The target is a PadR family transcriptional regulator from Bifidobacterium. Its binding site spans helices, strands and loops, mixing aromatic side chains and exposed glycines with several positive charges.

Target sequence: MSDSALHEPKWPALWVRAAMRTAILACLEAGPLHGYAIALALEGIGFGRPKGGSLYPILEELKMAGSVVDEWEQSDGGPGRRVYRLTADGRKRLKCERGQWRELADSLASAGMTGNGANQPSNAVIQAASTSSASTAAD

Starting minibinder, 85 residues: SYLRRLLERIRDTLRNGATREQLKEFKKILVSLLRLEGEEEEEGESEVEEAIAAEIDDDGEEPAQSLYDMATWLLEDEAEAEAAQ

Structure prediction before any mutation:
């Protein structure tokens, strides 16, 4: 009963998936980490502990986007460990995404709680959808 | 655990000096194991896996240091799986 939550995410799987990139950037804010250490840090914030097969592709994506870089941590006489570090752009991205996630959470928390205007979606939501699609076709 | 002993043996060979032929073989094994791990955790998420394949699929060769790190991460995952059960 109680042991079923050891490595389980605190949040629903779809939320974890949606926020994983932001979470990885947040875990790297304090300094560089090797891949398994990132997984442990994610567990510490309730995201579960993704395996290397799940996390490695996301880290490669973040590298390609310029949000992180990988470096080799030297070891005594043996192969080093690959560590990941936020770039300046990664720090900017993290700040932006934290704000966006907060806005999303605030929107969800206030929807239906206000007595006035709750029946209409905000312009920000409509504008964001239009910007990302760049077309009128539905995907 | 047969998988853990395989990964340990690959790491030992990489640490002591692997031939070019061994590097190619180890890359195939390690990338396949990472792919399987990702597939088990995520349904139908092939786009991210494609990024790994593209980077590692460059000419069939990967630095020993990188392969060692992959094996180490897989071993850490295996150790956690054993501890969870």
């Amino acid at each position: 009963m109680s042991d079923s939550a050891l490595h389980e995410p605190k949040w629903p799987a779809l939320w974890v998936r949606a926020a994983m990139r932001t979470a990885i950037l947040a875990c790297l804010e304090a300094g560089p980490l090797h891949g398994y250490a990132i997984a442990l840090a994610l567990e510490g914030i309730g995201f579960g502990r993704p395996k290397g097969g799940s996390l490695y592709p996301i880290l490669e994506e973040l590298k390609m986007a310029g949000s992180v870089v990988d470096e080799w941590e030297q070891s005594d006489g043996g192969p080093g460990r690959r560590v990941y570090r936020l770039t300046a752009d990664g720090r900017k991205r993290l700040k932006c995404e934290r704000g966006q996630w907060r806005e999303l959470a605030d929107s969800l928390a206030s929807a239906g709680m206000t007595g006035n205007g709750a029946n209409q979606p905000s312009n920000a939501v409509i504008q964001a959808a239009s910007t990302s699609s760049a077309s009128t076709a539905a995907d | 655990s047969y998988l853990r002993r395989l990964l340990e043996r690959i790491r030992d060979t990489l640490r002591n000096g692997a031939t070019r032929e061994q590097l190619k073989e180890f890359k195939k094994i390690l990338v396949s194991l990472l792919r399987l791990e990702g597939e088990e955790e995520e349904e139908g998420e092939s786009e991210v896996e494609e990024a790994i394949a593209a980077e590692i699929d460059d000419d069939g060769e990967e630095p020993a240091q990188s392969l060692y790190d992959m094996a180490t991460w897989l071993l850490e995952d295996e150790a956690e799986a054993e501890a969870a059960q």

All structures and outcomes here are computed rather than measured. Each round makes substitutions in the reference, the best design so far. Residues belong to the binder unless marked as the target's.

## Round 1

Problem: Is aspartate in place of Glu37, with alanine in place of Val48 and histidine in place of Trp73, an upgrade?

Solution: No, a large predicted downgrade, with no reliable pose. In the reference, Trp73 on helix 4 lies against target Gly35, Tyr36, Gly52, Leu55, Tyr56 and Leu59. Glu37 hydrogen-bonds to the target backbone at Gly52 and Gly53, and Val48 touches target Pro57. The smaller replacements may fall short of these partners.

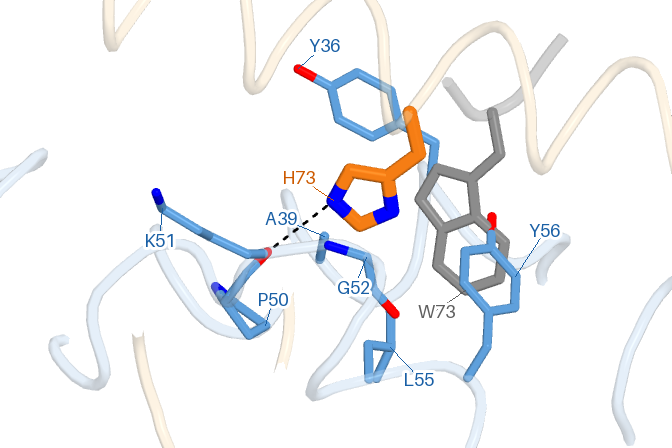
Histidine in place of Trp73 near target Tyr36 and Tyr56, with the old side chain gray, the new orange and target residues blue. Dashes in these pictures mark polar contacts in a single prediction; only those that persist from model to model count as bonds in the text.

## Round 2

Problem: Is glutamine in place of Thr72, with phenylalanine in place of Trp73, harmful or helpful to the complex?

Solution: Harmful, the model predicts. Gln72 loses threonine's contact with target Arg81. Phe73 keeps most of tryptophan's neighbours and adds target Lys51, but misses target Leu59. Either loss could matter.

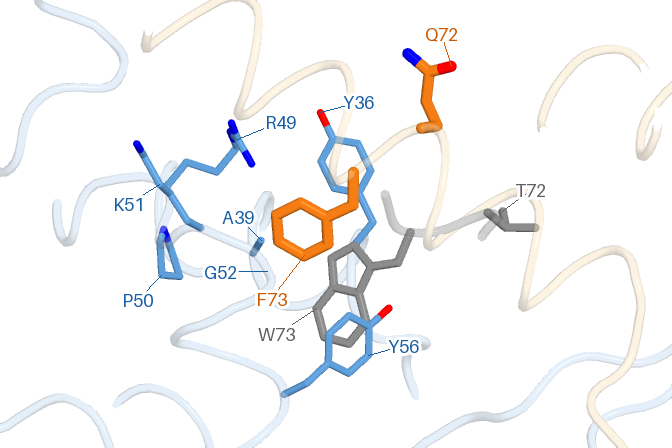
Phenylalanine in place of Trp73 and glutamine in place of Thr72, with target Tyr36, Lys51 and Tyr56.

## Round 3

Problem: Does glutamate in place of Ser66, with tryptophan in place of Glu76, compromise binding?

Solution: Yes, predicted binding is badly compromised, and the binder's placement becomes uncertain. Ser66 normally hydrogen-bonds to target Arg82, while Glu76 forms a salt bridge with target Arg81 that tryptophan cannot make.

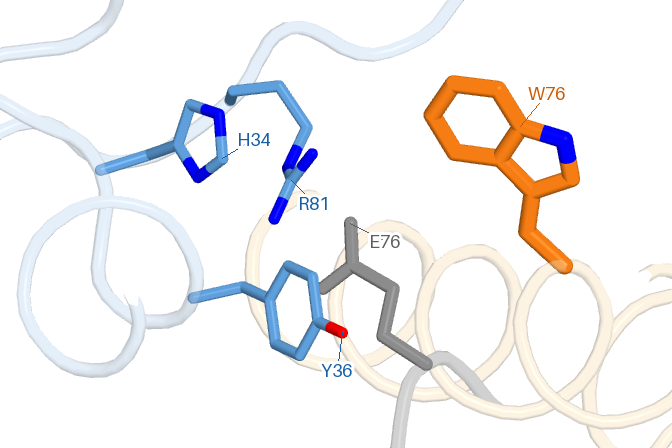
Tryptophan in place of Glu76, overlaid on the reference pose, with target Tyr36 and Arg81.

## Round 4

Problem: Is binding gained or reduced with leucine in place of Gly38 and tryptophan in place of Glu41?

Solution: Sharply reduced, in the prediction. On helix 2, Leu38 reaches target Pro57, but Trp41 merely rests on target Ser54, losing glutamate's hydrogen bonds to that serine and the target Lys51 backbone. The binder shifts, perhaps to fit the bulk, and Ser66 loses its bond to target Arg82.

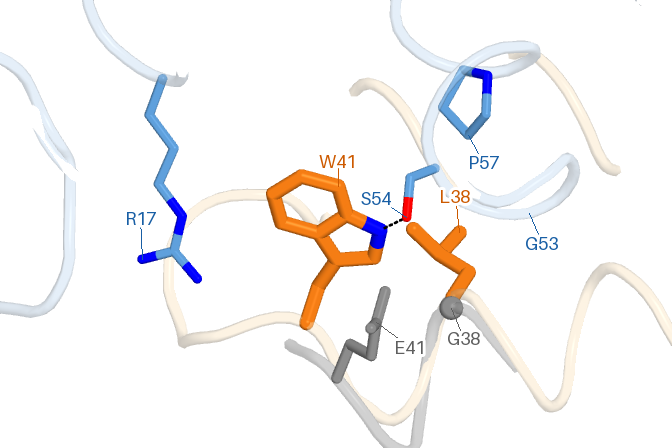
Tryptophan in place of Glu41 and leucine in place of Gly38, in the new pose, with target Ser54 and Pro57.

## Round 5

Problem: Does the variant with isoleucine in place of both Glu49 and Met70 show enhanced affinity over the reference?

Solution: No, predicted affinity is comparable. Ile49 adds a contact with target Pro57, and Ile70 touches target Tyr56 as methionine does. The extra packing brings no clear benefit, so the starting design remains the reference.

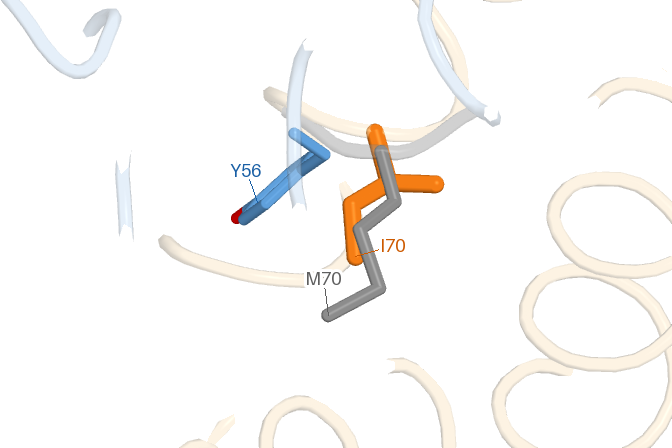
Isoleucine in place of Met70, beside target Tyr56.

## Round 6

Problem: Is phenylalanine in place of Leu34, with glutamate in place of Asp77, an upgrade?

Solution: Yes, a predicted upgrade, and both carry forward. Phe34 still covers target Gly52 and Gly53 and extends to target Tyr56. Glu77 keeps the hydrogen bond to the target Gly52 backbone and adds target Tyr36. Greater reach toward these tyrosines may outweigh the packing that Met70 and Trp73 lose.

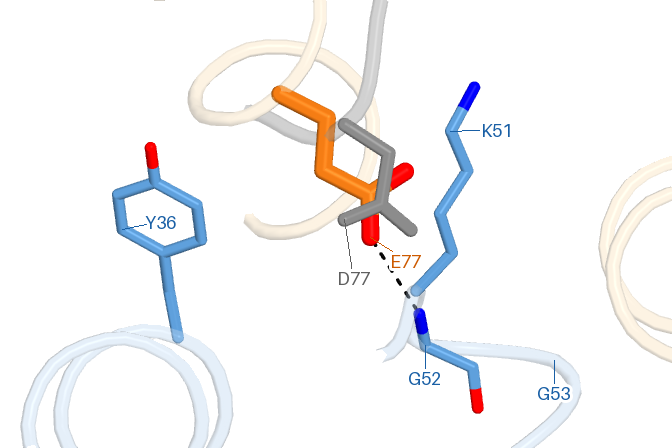
Glutamate in place of Asp77, with target Tyr36, Lys51 and Gly52.

## Round 7

Problem: Are glutamine in place of Glu41, threonine in place of Tyr68 and glutamine in place of Asp69 harmful or helpful?

Solution: Very harmful in the model, which finds no dependable pose. Neutralising Asp69 removes its salt bridge to target Arg81, and threonine lacks the ring that Tyr68 sets against target Pro79. The hydrogen bonds of Glu41 may also suffer.

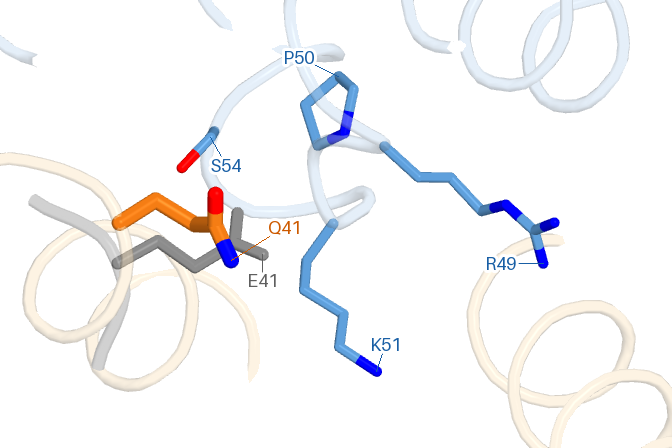
Glutamine in place of Glu41, with target Lys51 and Ser54.

## Round 8

Problem: Does tyrosine in place of Trp73, with glutamine in place of Glu77, compromise binding?

Solution: Yes, predicted binding is severely compromised, without a settled pose. Both original residues meet target Tyr36 and Gly52. Tyrosine may fit that patch poorly, while glutamine gives up a negative charge beside target Lys51.

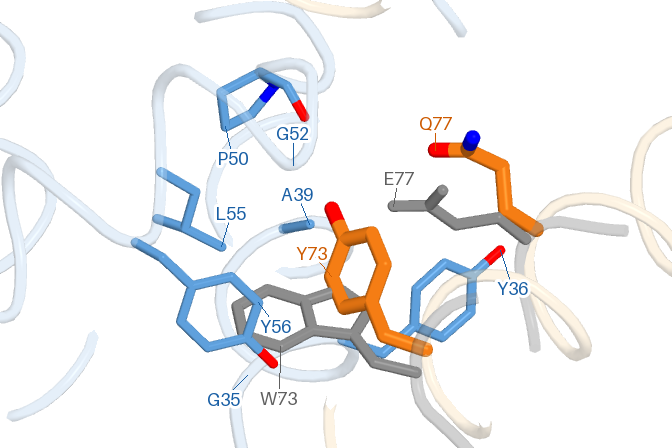
Tyrosine in place of Trp73 and glutamine in place of Glu77, with target Tyr36 and Gly52.

## Round 9

Problem: Is binding gained or reduced with serine in place of Gln65, tryptophan in place of Thr72 and phenylalanine in place of Glu77?

Solution: Reduced, by the model's estimate. Ser65 lets go of target Trp72, which the new tryptophan touches instead of target Arg81. Phe77 packs broadly around target Tyr36, but its ring cannot hydrogen-bond to target Gly52. The pose moves and Glu37 also loses its bond to that glycine, suggesting that added packing cannot replace these polar contacts.

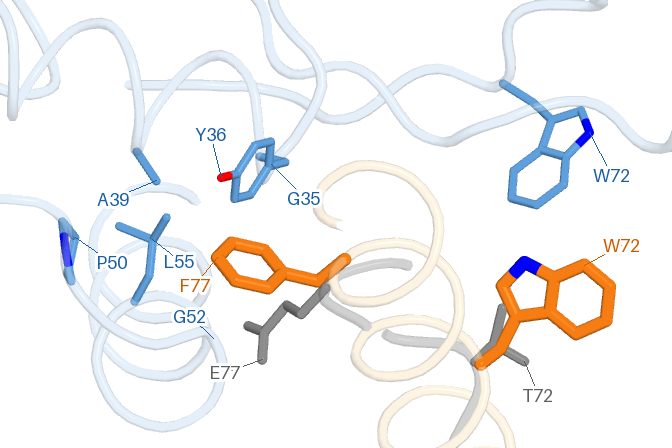
Phenylalanine in place of Glu77 and tryptophan in place of Thr72, in the new pose, with target Tyr36, Gly52 and Trp72.

## Round 10

Problem: Does isoleucine in place of Leu30, with threonine in place of Glu55, enhance affinity over the reference?

Solution: Yes, predicted affinity is enhanced, and both are kept. Glu55 on helix 3 sits near target Glu60, a likely repulsion. Thr55 removes that charge, lies against target Tyr56 and Arg82, and makes a backbone hydrogen bond with the arginine. Position 30 has no lasting target contact either way, so Thr55 is the likelier cause, though it is not tested alone.

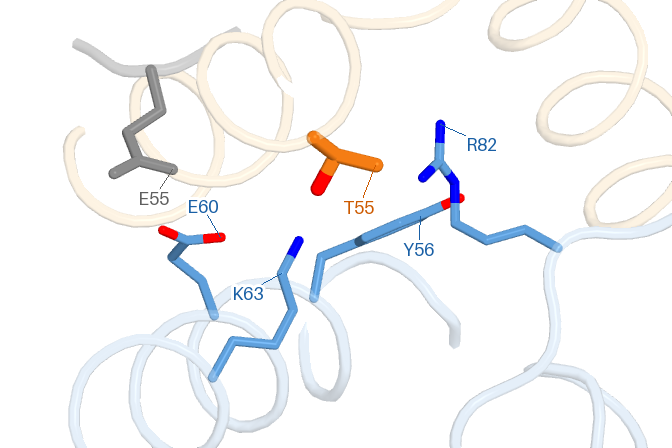
Threonine in place of Glu55, in the new pose, with target Tyr56, Glu60 and Arg82.

## Round 11

Problem: Is serine in place of Thr55, with phenylalanine in place of Gln65, an upgrade?

Solution: No, a steep predicted downgrade with no trustworthy pose. Serine lacks a methyl group that may support packing against target Tyr56 and Arg82. Phenylalanine could also be too bulky where Gln65 meets target Trp72.

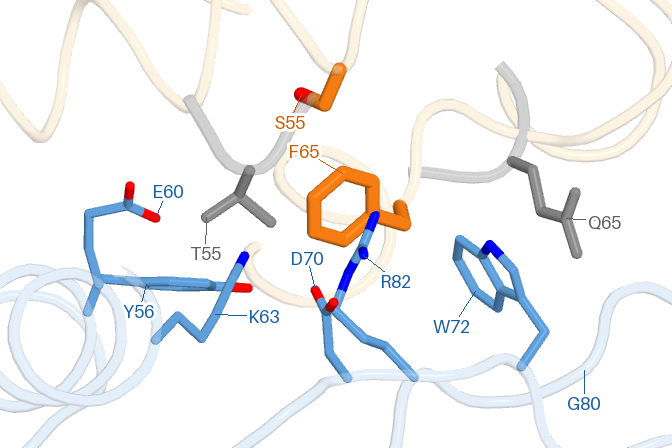
Phenylalanine in place of Gln65 and serine in place of Thr55, overlaid on the reference pose, with target Tyr56, Trp72 and Arg82.

## Round 12

Problem: Are methionine in place of Glu43, aspartate in place of Gln65 and alanine in place of Glu80 harmful or helpful?

Solution: Helpful in the model, and all three join the reference. Loop residue Glu43 has no stable target partner, whereas Met43 settles on target Ser54 and Pro57. Asp65 maintains contact with target Trp72. Ala80 gives up a salt bridge to target Arg49, a cost that the new nonpolar packing may offset.

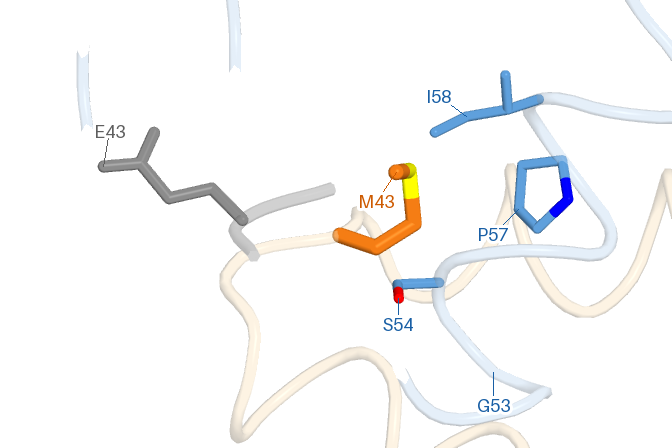
Methionine in place of Glu43, with target Ser54 and Pro57.

## Round 13

Problem: Do lysine in place of Glu40, isoleucine in place of Thr72 and aspartate in place of Glu76 compromise binding?

Solution: Yes, computed binding is heavily compromised. Reversing the charge of Glu40 breaks its salt bridge to target Lys51. Positions 72 and 76 both leave target Arg81: Ile72 turns to target Tyr36, and Asp76 pairs with target Arg49. Elsewhere, Thr55 loses its hydrogen bond with target Arg82.

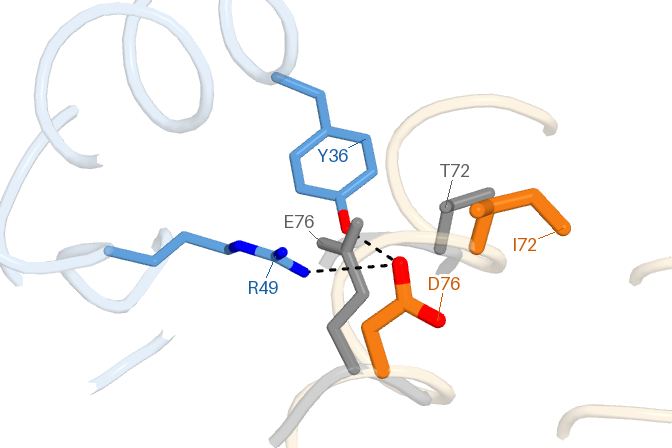
Aspartate in place of Glu76 and isoleucine in place of Thr72, in the new pose, with target Tyr36 and Arg49.

## Round 14

Problem: Is binding gained or reduced with serine in place of Asp58 and glutamate in place of Met70?

Solution: Greatly reduced, the model predicts, leaving the pose unresolved. Serine removes a negative charge near target Glu60 and Asp70, but also a salt bridge to target Lys63. Glutamate puts a probably unwelcome charge where Met70 meets the ring of target Tyr56.

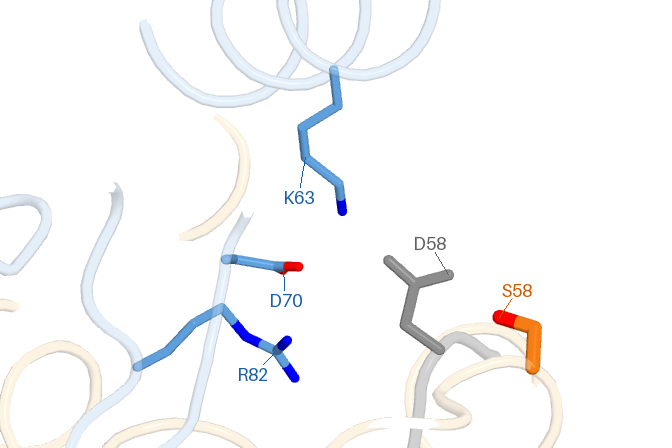
Serine in place of Asp58, overlaid on the reference pose, with target Lys63 and Asp70.

## Round 15

Problem: Does tyrosine in place of Gly38, with glycine in place of Tyr68, enhance affinity over the reference?

Solution: No, expected affinity is much diminished, and no convincing pose emerges. Gly38 only grazes target Gly53, yet a ring there may crowd the interface. Gly68 removes the side chain resting on target Pro79 and may loosen helix 4.

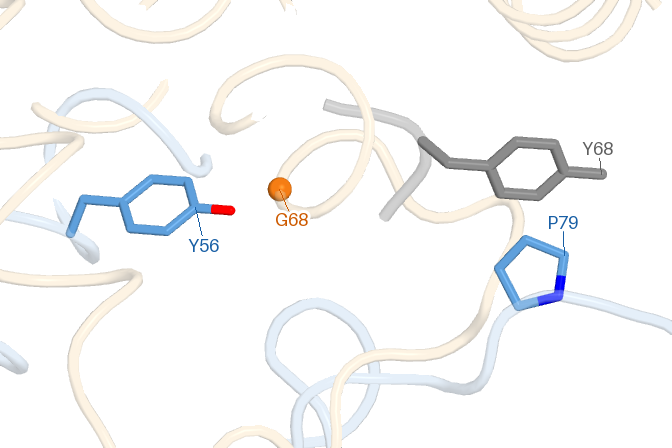
Glycine in place of Tyr68, overlaid on the reference pose, with target Tyr56 and Pro79.

## Round 16

Problem: Is glutamate in place of Met43, with histidine in place of Trp73, an upgrade?

Solution: No, a major predicted downgrade, without a credible pose. The methionine that covers target Ser54 and Pro57 is gone. Histidine, smaller and more polar than tryptophan, probably fills the space by target Tyr36 and Leu55 poorly.

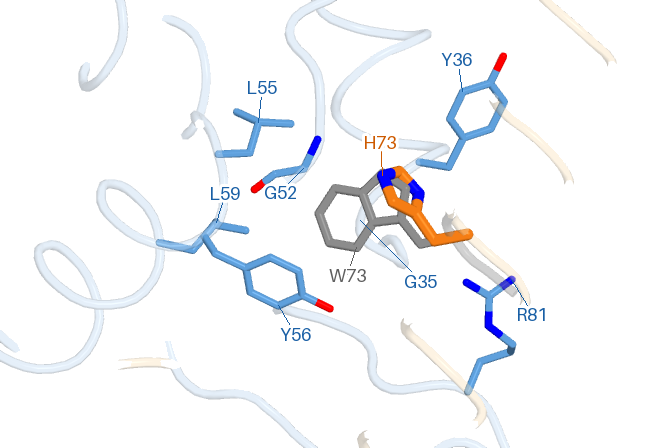
Histidine in place of Trp73, overlaid on the reference pose, with target Tyr36, Leu55 and Tyr56.

## Round 17

Problem: Is histidine in place of Trp73, with glutamine in place of Glu77, harmful or helpful?

Solution: Strongly harmful in the model, which cannot place the binder reliably. As in round 8, the large ring by target Leu55 and the charge by target Lys51 disappear together, so their effects cannot be separated.

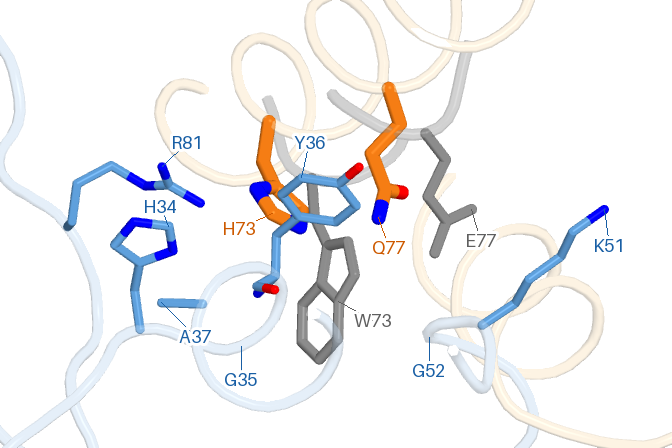
Histidine in place of Trp73 and glutamine in place of Glu77, overlaid on the reference pose, with target Tyr36, Lys51 and Gly52.

## What the target wants

The best design comes from round 12 and carries Ile30, Phe34, Met43, Thr55, Asp65, Glu77 and Ala80. It is predicted to be far better than the start, with a confidently modelled interface.

Final sequence: SYLRRLLERIRDTLRNGATREQLKEFKKIIVSLFRLEGEEEEMGESEVEEAIAATIDDDGEEPADSLYDMATWLLEEEAAAEAAQ

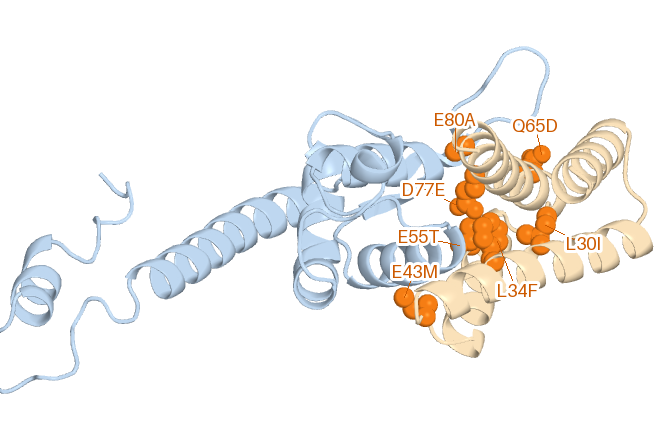
The final complex, with the target pale blue, the binder pale orange and side chains that differ from the start as orange spheres.

Every round combines substitutions, so single-position preferences are inferences. The predictions favor tryptophan at 73 and phenylalanine at 34 against the target's glycines and tyrosines, methionine at 43 on target Pro57, and uncharged threonine at 55 near target Glu60. Around this packing they favor well-placed acids: Asp69 and Glu76 for target Arg81, Glu40 for target Lys51, and Glu37, Glu41 and Glu77 for the target backbone from Lys51 to Gly53. Ser66, Tyr68 and a nonpolar residue at 70 also appear worth keeping.

The predictions argue against replacing Trp73, adding bulk at 38, or trading those acids for neutral or aromatic side chains, even when new contacts appear.